Researcher: The target is restriction endonuclease subunit R from Bacteroidota, possibly a single domain of it. The site in question is its N-terminal stretch of loops and strands, with neighbouring helical surface.

Target sequence: MLQPLNLPPYPFKITDENGQLFLFDEIRKKEVVLTPEEWVRQHFVQYLIREKNYPRSLIRLEGGLRLHGRARRSDIVVFNNLGEKVLLVECKAPSVKINQSVFDQIARYNMVHRIALLAVTNGLQHYYCRIDHHNESFDFIEALPDYQ

Starting nanobody, numbered sequentially along the chain: QVQLVESGGGVVQPGRSLRLSCAASGSTFSNLYMGWYRQAPGKQRELVASISSSGSSTNYADSVKGRFTISRDNSKNTMYLQMNSLKPEDTAVYYCYALDLVFVSGTLWLYNVYWGQGTQVTVSS

Here is the predicted structure of the unmutated complex.
Amino acid sequence: MLQPLNLPPYPFKITDENGQLFLFDEIRKKEVVLTPEEWVRQHFVQYLIREKNYPRSLIRLEGGLRLHGRARRSDIVVFNNLGEKVLLVECKAPSVKINQSVFDQIARYNMVHRIALLAVTNGLQHYYCRIDHHNESFDFIEALPDYQ
Amino acid sequence: QVQLVESGGGVVQPGRSLRLSCAASGSTFSNLYMGWYRQAPGKQRELVASISSSGSSTNYADSVKGRFTISRDNSKNTMYLQMNSLKPEDTAVYYCYALDLVFVSGTLWLYNVYWGQGTQVTVSS
């Protein structure tokens, strides 16, 4: 569970209750069960805040996106000050392999959302793109832009 | 600062066993969450096994479950990986890691991450 990622180490409040680990989620303001995917999600939230200057107040977790009437849970959604969604992050456990083909599928699946930036991460590899919803295309980018 | 030194790697035939050791120095060993990663040529590194600071909680990759056992001896500041029934696909450089954890008012805080330099394990006929 606690394993190093390809992200800076960050301080977390972790509680051990009879061998089960819980992490205090500062965005949702509650204890969450610490799973491999949650470990990735919590690190990426801190990466956005501390390294990329995303305001904590604009980040949402477990805020589902709806597609064709079906609820779809997004891992991380970031808004701008106008209430528009500007970044979608899909987090996977470190054991889940992500390659260009898997990333392309996720990017196409998310094109119906009016969100310009997509990130997909398993904590060890990170993929980013800009989505052009008008032309139904996307461009791979090497780094996530800082919050503007 | 924590320094980690792996040992016990080598060349063995399929079906045989090896025991890796990771000796830690420079910090209180009982605070360290530790584990093993491995990286085969041309592949991404993957978690093999992890162990809590007390040794009470362990985790294994599915590919090694039932064959590998992680353990620790806090009196010797050493973590071990017993690798039984070795297969060619276990061939990799094995790295130990440590997460230095600090308790503050009963809450556990991740402090830092340390890596060993790696030890080669080769399983071939």

Modeller: All structures and binding effects here are computed, and none is measured.

Researcher: What does the replacement S50K do in the binder's CDR2?

Modeller: The variant is less likely to bind, by the model. Neither it nor the starting design has a reliable placement on the target, so contacts cannot say why. The start remains the baseline.

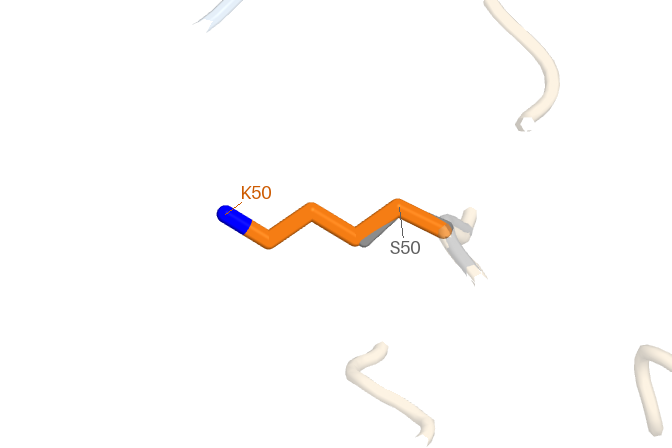
S50K, with the old binder laid onto the new pose and no target residue near enough to draw; close-ups show old side chains in gray, new ones in orange and target residues in blue. Each close-up shows one of several predicted models, with close polar atoms joined by dashes; only those that persist from model to model count as bonds in the text.

Researcher: And L108R+L110Y, in CDR3?

Modeller: The pair is expected to reduce affinity and is dropped. Two leucines give way to a charged side chain and an aromatic one, but the binding geometry stays uncertain, and neither can be singled out.

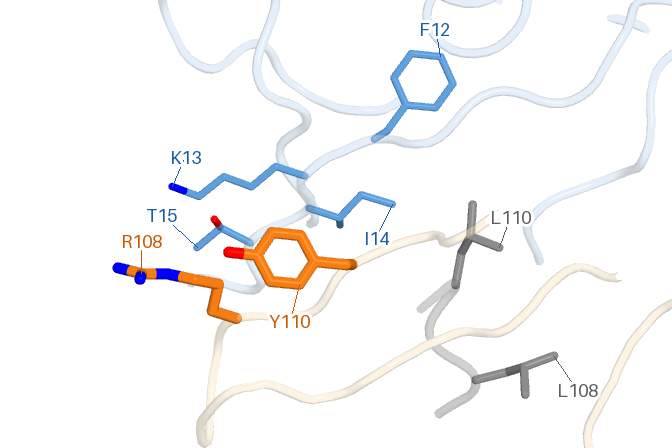
L108R+L110Y near target F12, K13, I14 and T15, with the old binder laid onto the new pose.

Researcher: What about L108Y?

Modeller: Predicted affinity is about unchanged. The tyrosine rests against target I14, and their backbones share a hydrogen bond, but this brings no clear advantage, so the baseline stands.

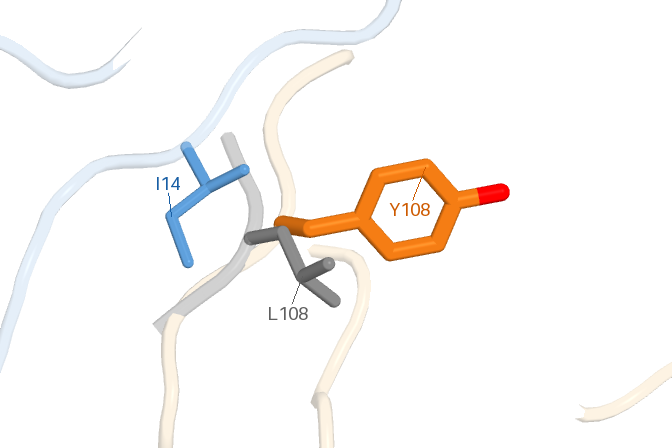
L108Y beside target I14.

Researcher: How does S52T+W109L fare?

Modeller: It is far more likely to bind, by the model, and becomes the baseline. The nanobody now has a credible placement. Its T52, in CDR2, meets target M1, while L109, in CDR3, lies against target I14 and forms a backbone-to-backbone hydrogen bond with F12. Leucine may let the loop approach more closely than tryptophan does, though the credit belongs to the pair.

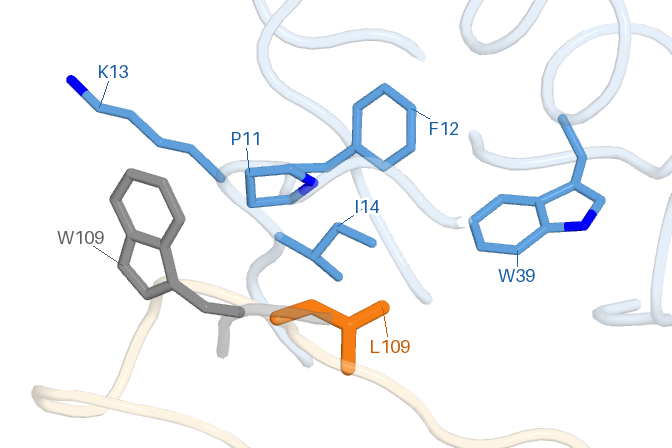
W109L among target P11, F12, K13, I14 and W39.

Researcher: What happens with L108E?

Modeller: The variant is about as likely to bind, by the model, and is not kept. Glutamate touches target P11 just as leucine does, suggesting that this contact does not demand a hydrophobic side chain.

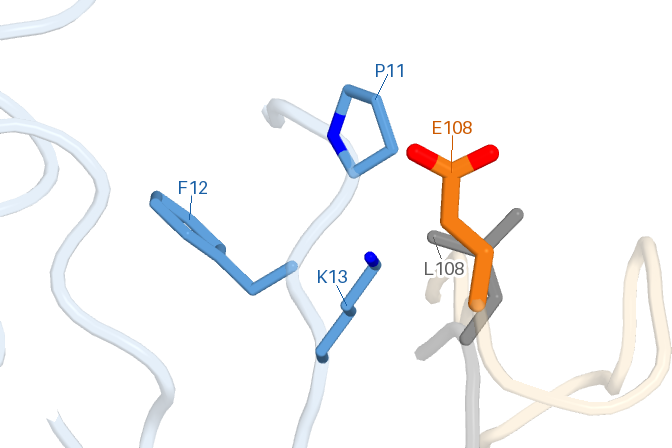
L108E near target P11, F12 and K13.

Researcher: And S50E+Y111M?

Modeller: Together they are expected to reduce affinity sharply, so both are dropped. In the baseline, binder S50 touches target M1, and Y111 nestles against target P9, W39 and H43, hydrogen bonding to the histidine. The variant has no dependable placement. Methionine lacks tyrosine's ring and hydroxyl, but the larger, charged residue at 50 could also be responsible.

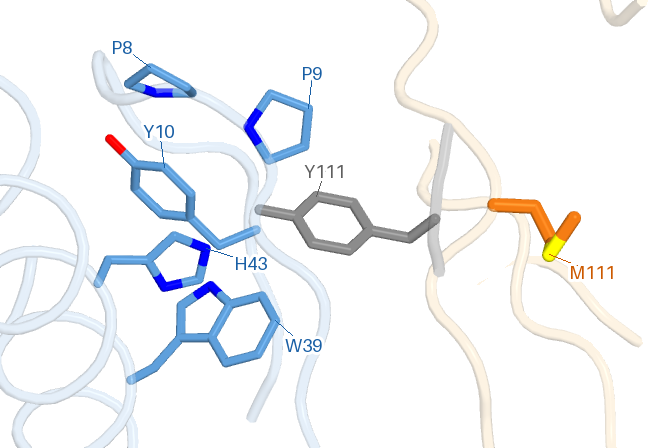
Y111M near target P9, W39 and H43, with the variant laid onto the earlier design's pose.

Researcher: What comes of N59Y+T107F?

Modeller: This variant is less likely to bind, by the model, and is set aside. Binder position 59, in CDR2, trades target M1 for contact and a hydrogen bond with S95. In CDR3, F107 leans on target K13, which threonine only grazes. Binder L108 gains target F12 and I14, but L47 loses P94 and S95, and L101 loses L2. The losses may outweigh the gains.

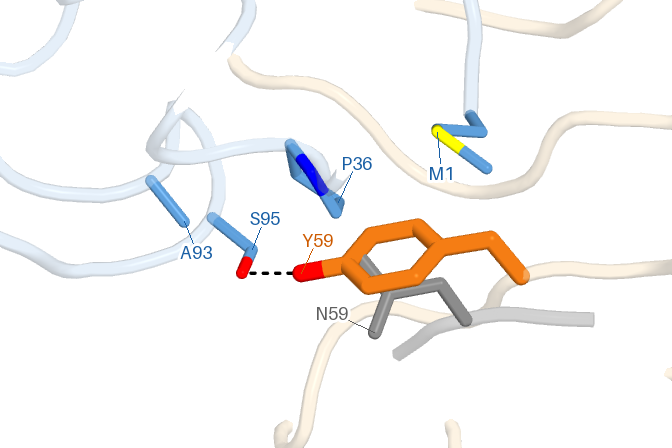
N59Y near target M1, P36, A93 and S95.

Researcher: What does L99E do in CDR3?

Modeller: A large reduction in affinity is expected, so the baseline holds. Leucine sits against target L2, Q3 and P4, whereas with glutamate the complex is no longer reliably placed. Burying a charge against this largely nonpolar stretch is probably costly.

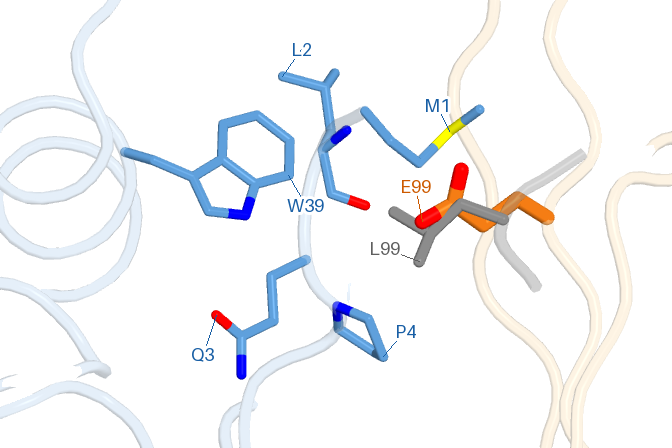
L99E near target L2, Q3, P4 and W39.

Researcher: And S57I, in CDR2?

Modeller: It is expected to leave affinity much the same. Isoleucine makes fuller contact with target M1 than serine does, yet that seems to add little, and serine stays.

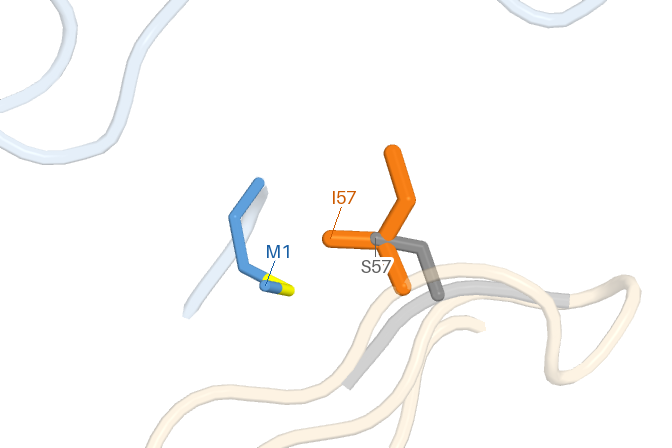
S57I beside target M1.

Researcher: How about L99I?

Modeller: This replacement is expected to enhance affinity and joins the baseline. Isoleucine meets the same target residues, L2, Q3 and P4. It preserves leucine's size and hydrophobicity but branches nearer the backbone, so a better fit is plausible, although the contacts do not show it.

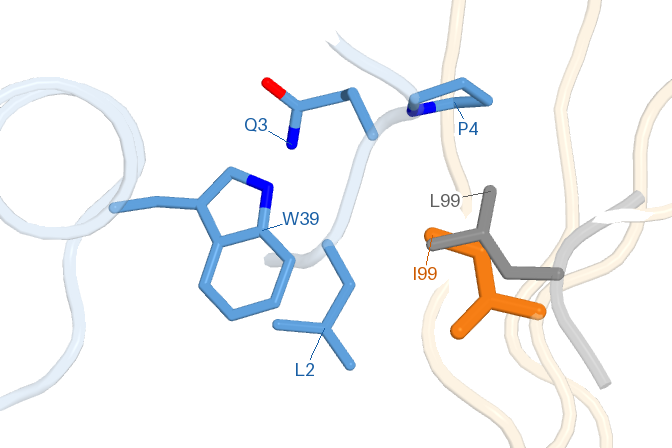
L99I near target L2, Q3, P4 and W39.

Researcher: What about I51W in CDR2?

Modeller: By the model, the variant is much less likely to bind, and it is discarded. Isoleucine only brushes target M1, yet tryptophan leaves the placement uncertain. Position 51 usually points into a nanobody's core, so the bulky ring may disturb the loop's support.

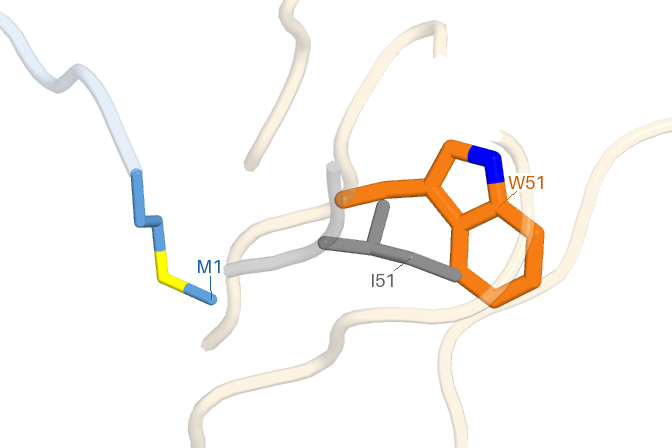
I51W near target M1.

Researcher: And S50L+L108Q?

Modeller: Expected affinity falls steeply, and neither is kept. Binder S50 lightly touches target M1 and Q3, and L108 skims F12 and K13, but the variant has no trustworthy placement. The earlier tolerance of tyrosine and glutamate at 108 points toward position 50, without proving it.

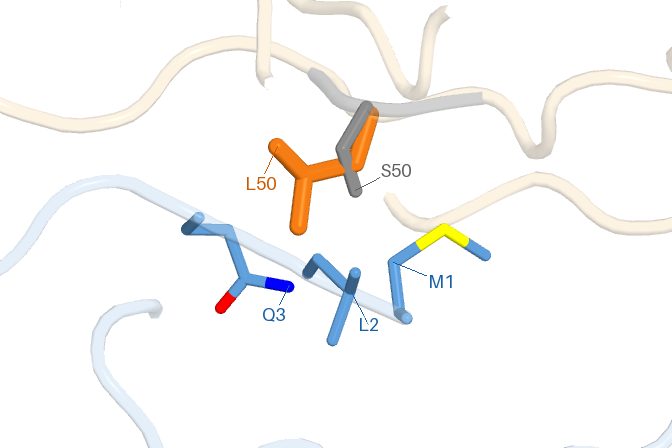
S50L near target M1, L2 and Q3, with the variant laid onto the earlier design's pose.

Researcher: What is the effect of Y97I, at the base of CDR3?

Modeller: It is expected to reduce affinity, so tyrosine stays. Binder Y97 hydrogen bonds to the backbone of target L2 and lies against Q3 and P4. With isoleucine, the nanobody sits differently, and this position just grazes target P9.

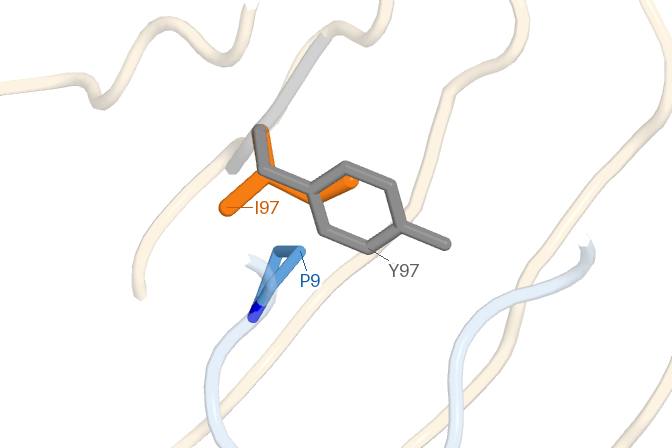
Y97I near target P9, with the old binder laid onto the new pose.

Researcher: And Y97N?

Modeller: That variant is far less likely to bind, by the model, and is also dropped. Again the nanobody shifts, leaving only a faint touch on target P9. Asparagine can hydrogen bond, so polarity alone seems insufficient. Both results suggest a need for tyrosine's reach and ring.

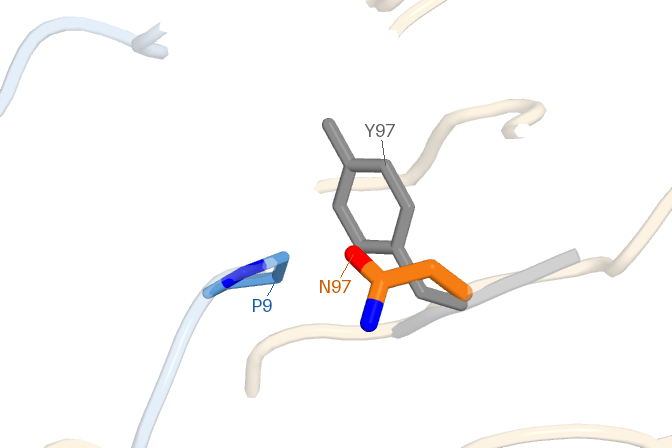
Y97N near target P9, with the old binder laid onto the new pose.

Researcher: How does T52Y+I99M do?

Modeller: The combination is expected to reduce affinity greatly, and the baseline stands. Binder T52 contacts target M1, and I99 contacts L2, Q3 and P4, while the variant cannot be placed with confidence. Tyrosine's bulk, methionine's flexibility or both could be the cause.

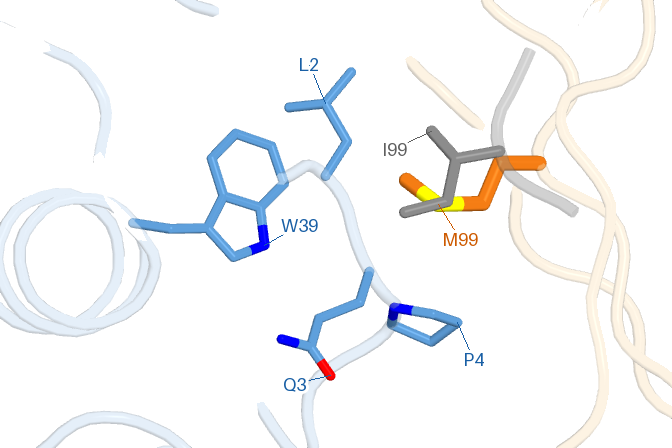
I99M near target L2, Q3, P4 and W39.

Researcher: What about S50Y?

Modeller: The model makes it much less likely to bind, so it is not kept. Serine's light contact with target M1 and Q3 gives way to an unresolved placement. This single replacement suggests there is little room beside the target's N-terminus.

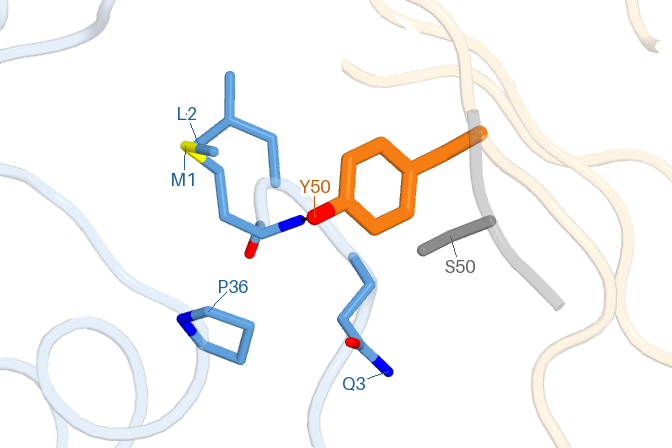
S50Y near target M1, L2, Q3 and P36.

Researcher: And S50T?

Modeller: Lower affinity is expected, and serine remains. Threonine adds a hydrogen bond to the backbone of target M1, but binder T52 loses its contact with that residue. Even one extra methyl group may displace the target's chain end.

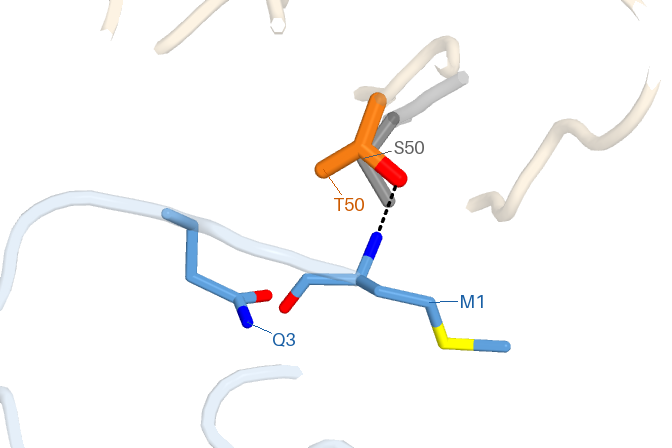
S50T beside target M1 and Q3.

Researcher: What does L110P do in CDR3?

Modeller: It is expected to enhance affinity and enters the baseline. Proline keeps leucine's contact with target P11. Elsewhere, binder Y37 gains a hydrogen bond to target Q3, and L101 gains contact with I14. Proline restricts the backbone, so it may hold the loop in a shape that seats these residues better.

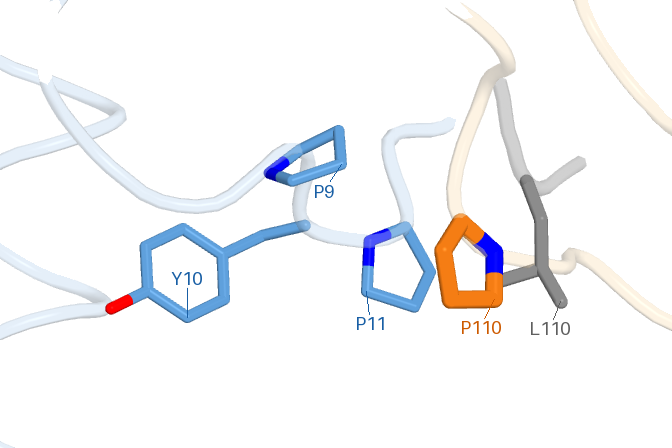
L110P near target P9, Y10 and P11, with the old binder laid onto the new pose.

Researcher: Which design is best overall?

Modeller: The one carrying S52T+L99I+W109L+L110P. By the model, it is far more likely to bind than the start, and its interface is predicted with confidence.

Final sequence: QVQLVESGGGVVQPGRSLRLSCAASGSTFSNLYMGWYRQAPGKQRELVASITSSGSSTNYADSVKGRFTISRDNSKNTMYLQMNSLKPEDTAVYYCYAIDLVFVSGTLLPYNVYWGQGTQVTVSS

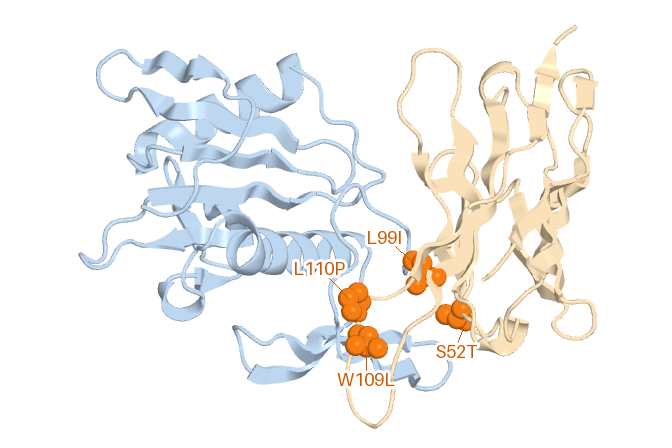
The final complex, with the target in pale blue, the binder in pale orange and side chains that differ from the start as orange spheres.

Researcher: So what does this target want from a binder?

Modeller: The predictions favor hydrophobic and aromatic side chains around target L2, Q3 and P4. Binder position 97 prefers tyrosine, which reaches the L2 backbone, and 99 prefers a branched hydrophobe, isoleucine over leucine. Binder L101 bridges target L2 and I14, while V113 and framework Y37, L47 and W115 surround Q3 and P4.

Further along, binder Y111 meets target P9, F12, W39 and H43, and P110 lies against P11. At the edges, binder Y33 hydrogen bonds to target D16, and S56 and S57 to the G19 backbone, though Y33 and S56 are never varied. T52 and L109 are favored as a pair, and 108 appears tolerant.

The predictions argue against anything larger than serine at binder position 50, tryptophan at 51, glutamate at 99 and giving up the ring at 97. An added contact or hydrogen bond is not enough on its own, especially when it costs an existing one.